Q: The target is an acyl carrier protein from Streptomyces, and its most distinctive residue is the serine that normally bears the phosphopantetheine arm. The binder is an 82-residue minibinder.

Target: MSDPRPTHTPPASSATYTVICTALHETFGIDTAELHPDATFEELDVDSLALLEFALVMGERLGVTGETELRPGMTLAEATALVDTYSPAAHPTSAVTAASST

Starting binder: SPSPAEKARRLLEKYKDSDDSKGLADEAIEVVEDYKRRVRAASGEGAEASVAWLDALKRFIKDRRGDIKELRRAVRILLRRA

Folding the sequences together gives this model.
Amino acid sequence: MSDPRPTHTPPASSATYTVICTALHETFGIDTAELHPDATFEELDVDSLALLEFALVMGERLGVTGETELRPGMTLAEATALVDTYSPAAHPTSAVTAASST
Amino acid sequence: SPSPAEKARRLLEKYKDSDDSKGLADEAIEVVEDYKRRVRAASGEGAEASVAWLDALKRFIKDRRGDIKELRRAVRILLRRA
């Protein structure tokens, strides 16, 4: 069930957010009713260790390689934005340009 | 030659009612190092990312050597992900 009300949220952000919430529910048993963009991992009782495990889950589900820098004080919206930074398929030139300039 | 998952499971049993957090931390680090060796030997795609993640977990274990509850949580992650 999707919410069609976002006024300017990109579809990739919505998809990523959905994957994050699904993974939180499946990995930690968090009730989906408690999952909203302004909730922090800390408020959901997801601390730094839980985030280390969650980083693996996100790598497997979202194709993100390497270490993600999730923090307990980060909101789910911020985590969504951070994960989108590591998914350069939505930004066809930025991540490639950064890697090539070295 | 038990697997890293089997080693993690044995650690959880060994320490389930224990307060010896330093002992658990030391043994958990050995399991992480064994896991890293196996990941490197397999030479699969993503081995470097797996090693980096295992190094982050090891750092967590070292930072929480005095916290038996946190250490048991870390070992459970090894059991699930090994």

What surrounds that serine?

A: The target's S48 begins a helical stretch with three leucines at the site, L49, L52 and L56, flanked by the acidic D47, E53 and E60. Every structure and binding effect described here is a prediction, with no measurement behind it. Each variant is compared with the reference, meaning the best design up to that point.

Q: In the binder's helix 4, I77 rests against the target's L49 and E53. What does I77N do?

A: Computed binding goes down sharply, and the starting design remains the reference. The variant cannot be placed on the target with confidence. A polar amide is probably a poor replacement for a hydrocarbon side chain beside L49.

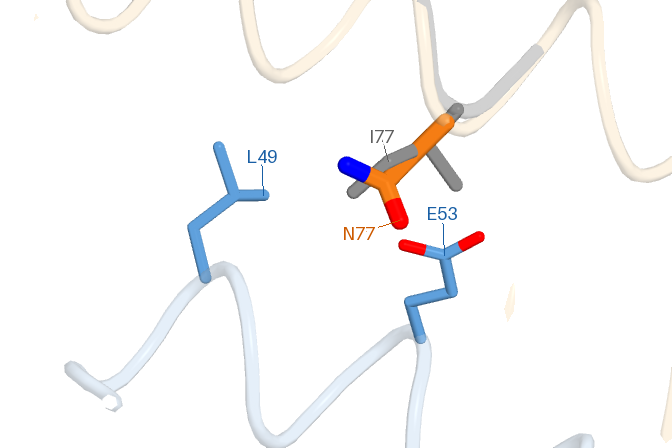
I77N laid onto the reference pose, with the old side chain gray, the new one orange and the target's L49 and E53 blue. Each close-up shows one of several predicted models, with close polar atoms joined by dashes; the text counts only contacts that most of the models share.

Q: The binder's S50, in helix 3, has no stable contact with the target. How does S50M fare?

A: Predicted affinity is higher, making this the reference. M50 reaches the target's L56, which suggests that the longer, nonpolar side chain covers surface that serine cannot.

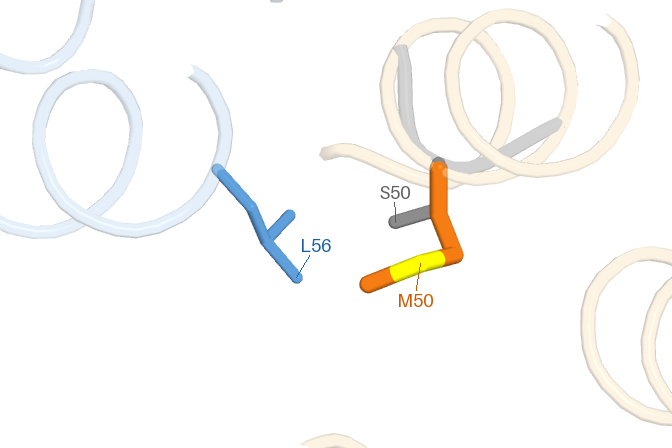
S50M near the target's L56, with the earlier binder laid onto the new pose.

Q: Back at the binder's I77, with its contacts to the target's L49 and E53, what about I77Y?

A: Predicted affinity is far lower, and no reliable bound arrangement emerges. Tyrosine may be too bulky for the space. Together with the asparagine result, this points to a need for a compact hydrophobic residue, and I77 stays.

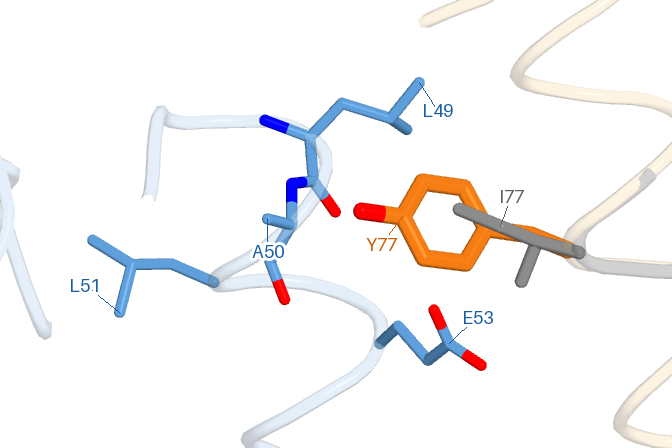
I77Y laid onto the reference pose, with the target's L49, A50, L51 and E53.

Q: F60 in the binder's helix 3 lies against the target's L49. What happens with F60E?

A: Computed binding goes up, and the reference becomes S50M/F60E. The glutamate still touches L49, and it also contacts and hydrogen-bonds to the target's S48. Other binder residues adjust: R64 gains a salt bridge to the target's D47 and contact with L49, and R80 meets L56, while M50 loses L56 and R81 loses both its packing and its salt bridge with E53. The new polar interactions around S48 and D47 plausibly outweigh those losses.

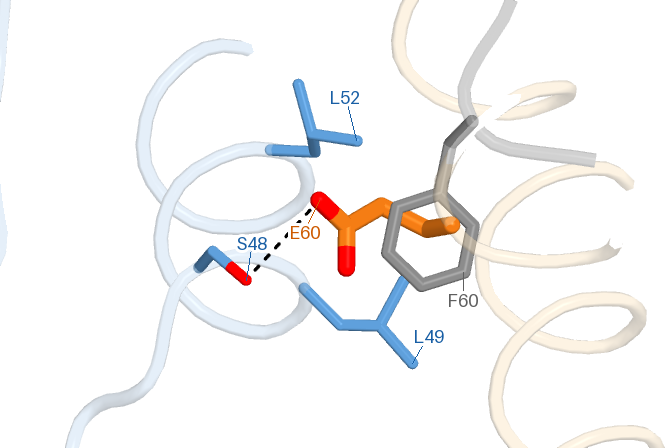
F60E with the target's S48, L49 and L52.

Q: The binder's A56, also in helix 3, touches the target's L52. What is the effect of A56Y?

A: Predicted affinity is lower, so alanine stays. The tyrosine keeps L52 and reaches the target's E69, while the binder's E60 picks up L52 and its R80 picks up E53. These added contacts don't explain the decline, though a large ring may be awkward to accommodate here.

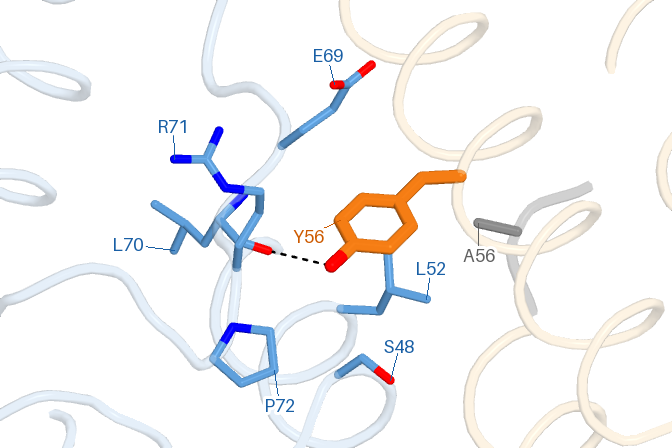
A56Y with the target's S48, L52 and E69 through P72.

Q: E70 in the binder's helix 4 sits near the target's D47, another negative charge. How does E70I compare?

A: Computed binding goes down, and E70 is retained. Isoleucine only grazes the target's L49, and the binder's R64 loses its contact with that leucine. Perhaps the glutamate helps position R64, a benefit that could exceed the cost of the like charges.

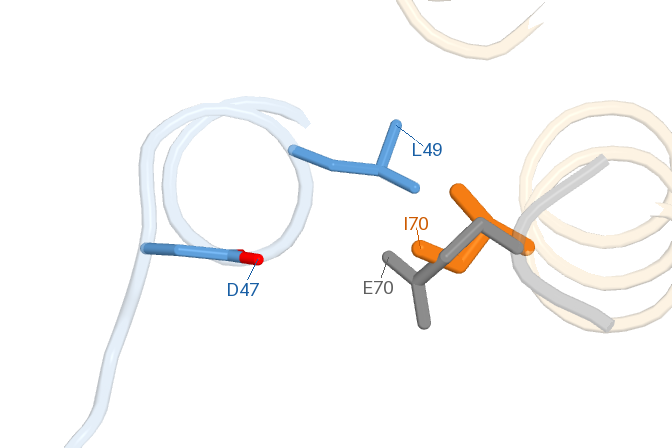
E70I beside the target's D47 and L49.

Q: R64 itself, in helix 3, forms a salt bridge with the target's D47 and leans on L49. What does R64W give?

A: It gives lower predicted affinity, so the reference keeps R64. Tryptophan finds no lasting contact with the target, although the binder's A49 now touches the target's G66. Arginine seems to suit this spot because it offers a charged tip to the aspartate and a hydrocarbon stem to the leucine.

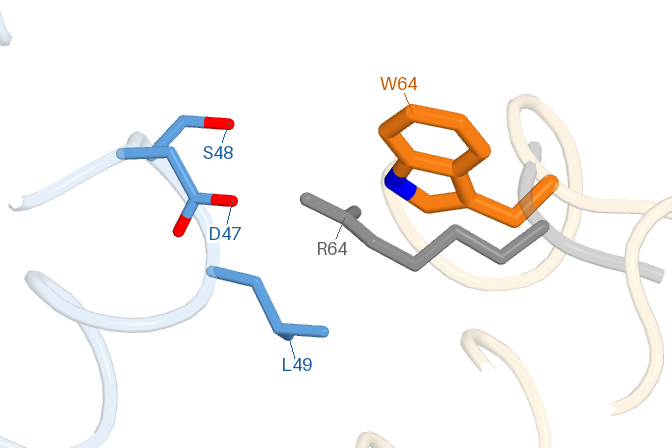
R64W with the target's D47, S48 and L49.

Q: In the reference, R81 near the end of helix 4 contacts the target's L56. What about R81A?

A: Computed binding goes up, and S50M/F60E/R81A is carried forward. Alanine maintains the L56 contact. With its salt bridge to the target's E53 already gone, the long, flexible arginine probably costs more to hold in place than a methyl group, and alanine also favors a helix.

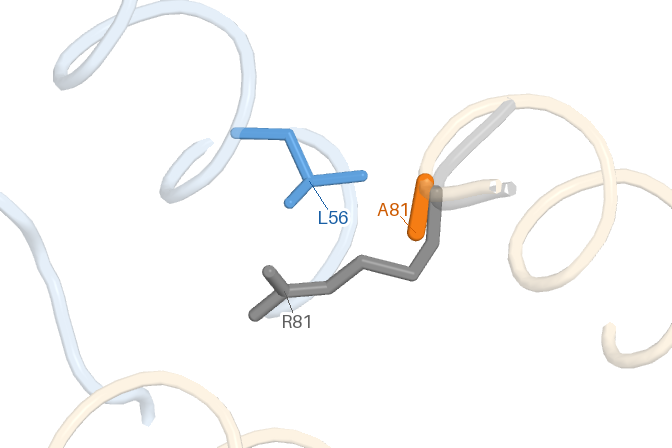
R81A next to the target's L56.

Q: The binder's L57, in helix 3, meets the target's L52. Where does L57Q lead?

A: Predicted affinity is much lower, and leucine stays. The variant has no dependable position on the target, so its contacts can't be described. Glutamine is similar in size but polar, which suggests that the hydrophobic pairing of the two leucines is what matters.

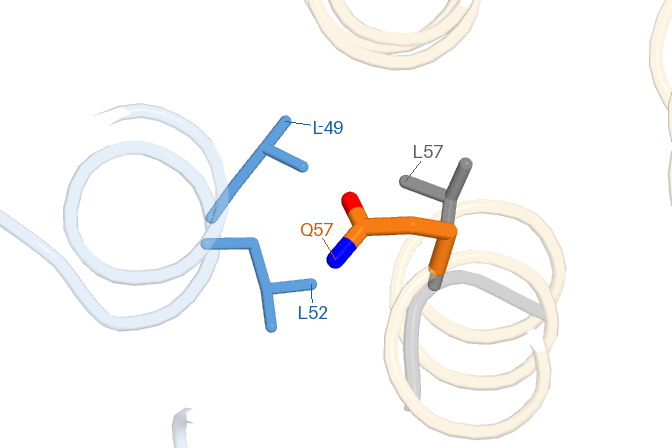
L57Q laid onto the reference pose, with the target's L49 and L52.

Q: R59 in the binder's helix 3 has no consistent partner on the target. What does R59S change?

A: Computed binding is about the same, and the reference stands. Serine has no regular partner either, and a new contact between the binder's A49 and the target's T65 brings no evident benefit. Position 59 appears to lie outside the working interface.

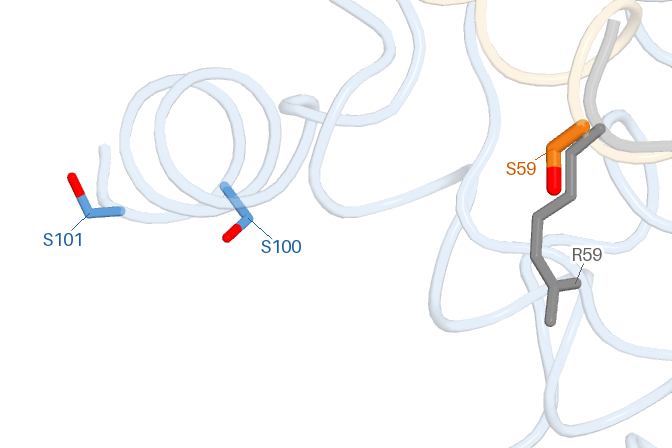
R59S with the target's S100 and S101.

Q: G46, in a binder loop, just brushes the target's T65. And G46Y?

A: Predicted affinity is essentially unchanged, so glycine remains. The tyrosine does settle against T65, but contact at this edge of the site may be too exposed to count for much.

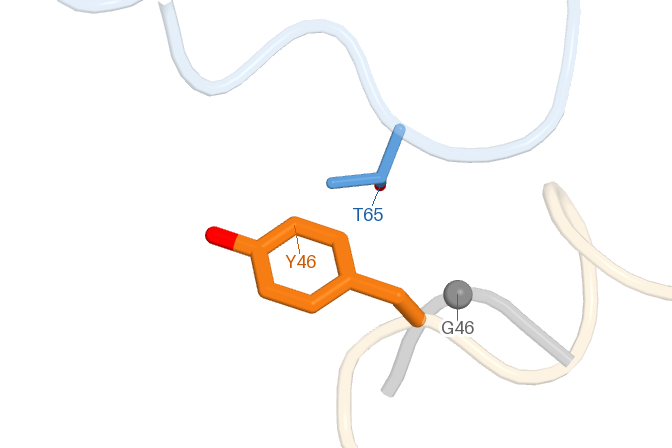
G46Y near the target's T65.

Q: The binder's E60 hydrogen-bonds to the target's S48 and touches both S48 and L49. How does E60T do?

A: Computed binding goes down, leaving glutamate in place. Threonine holds on to L49 but loses S48, probably because it is too short. Phenylalanine also contacts only L49, so both comparisons favor a side chain that can reach the serine and accept a hydrogen bond.

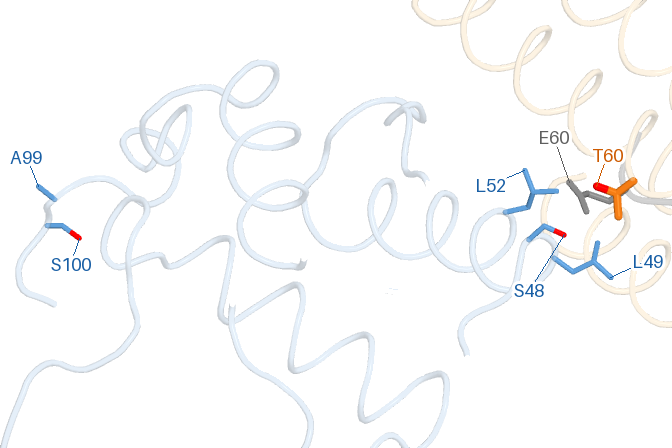
E60T with the target's S48, L49, L52, A99 and S100.

Q: Returning to the binder's R59, which lacks a stable target contact, what comes of R59H?

A: Predicted affinity stays level, and the substitution is not adopted. Histidine makes no persistent contact either. Three quite different side chains behave alike here, consistent with a position that contributes little to the interface.

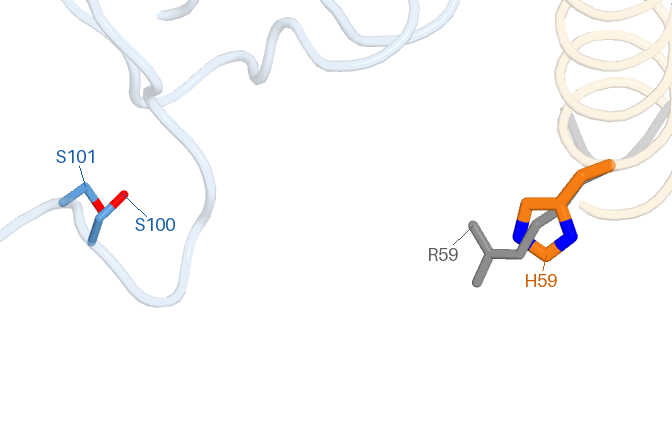
R59H with the target's S100 and S101.

Q: W53 in the binder's helix 3 lies across the target's L52 and L56 and hydrogen-bonds to the L52 backbone. What happens with W53S?

A: Computed binding goes down steeply, so W53 is kept. Serine retains only the L56 contact. The binder's E60 also stops packing against the target's S48, and its R80 against L56. The indole likely anchors this region, covering two leucines with its rings while its NH donates the hydrogen bond.

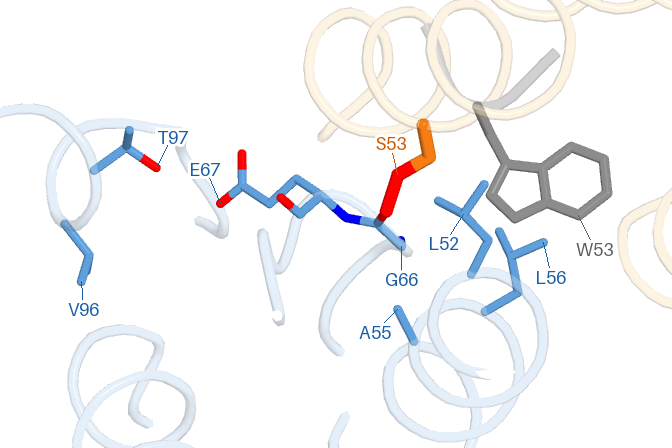
W53S among target residues including L52, A55, L56, G66 and E67.

Q: The binder's A81 touches the target's L56. How does A81V compare?

A: Predicted affinity is lower with valine, and alanine stays. Both contact L56, so the contacts alone don't account for the difference. Valine's branched side chain may crowd the spot or suit the helix less well. Alanine ranks above arginine too, which fits a preference for something small.

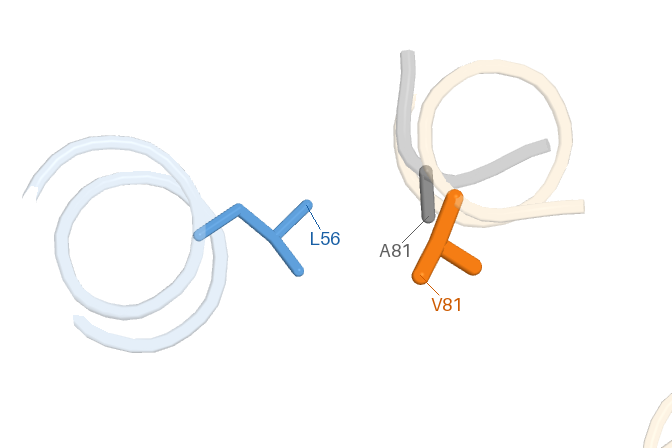
A81V beside the target's L56.

Q: R73 in the binder's helix 4 makes a salt bridge to the target's D47 and lies along L49. What about R73I?

A: Computed binding holds roughly steady, and the reference keeps R73. Isoleucine gives up the salt bridge but preserves the L49 contact, while the binder's W53 gains contact with the target's T68. Covering the leucine may be the main job here, or better hydrophobic packing may offset the lost charge pair.

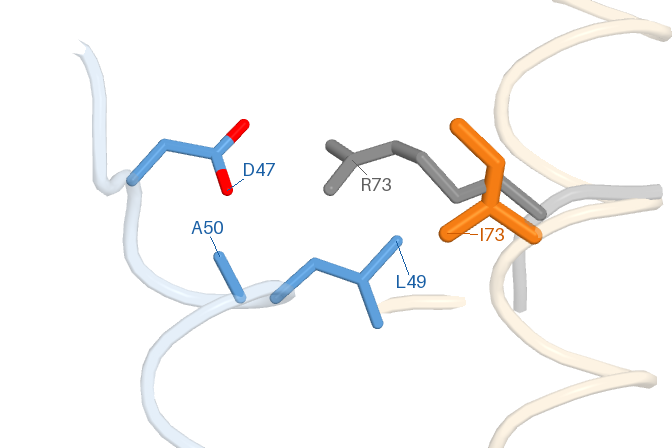
R73I with the target's D47, L49 and A50.

Q: Which design ranks highest overall?

A: S50M/F60E/R81A does. Its predicted affinity is far higher than the starting design's, and its interface is modelled with confidence.

Its sequence is: SPSPAEKARRLLEKYKDSDDSKGLADEAIEVVEDYKRRVRAASGEGAEAMVAWLDALKREIKDRRGDIKELRRAVRILLRAA

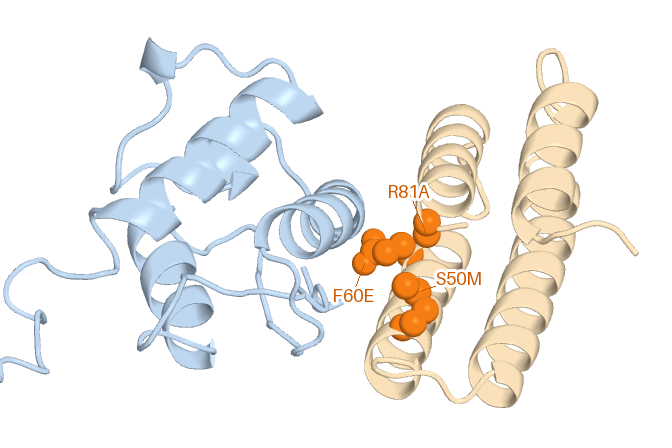
The whole complex, with the target pale blue, the binder pale orange and the S50M/F60E/R81A side chains as orange spheres.

Q: So what does this target want from a binder?

A: Above all, the predictions favor well-fitted hydrophobic cover for the target's L49, L52 and L56, supplied by helices 3 and 4. The binder's W53, L57 and I77 carry that core: a tryptophan that also bonds to the target backbone, a leucine against L52 and an isoleucine against L49. Polar replacements at these positions, or tyrosine at 77, bring the largest losses in computed binding.

Around the core, they favor glutamate at binder position 60 to reach the target's S48, and arginine at 64 to pair with D47. Alanine is preferred to the bulkier residues tried at binder positions 56 and 81. Methionine is favored over serine at 50, although its contact does not persist in the final design, and glutamate over isoleucine at 70, despite the nearby like charge. Binder position 73 accepts arginine or isoleucine, both touching the target's L49, while the substitutions at 46 and 59 make little predicted difference.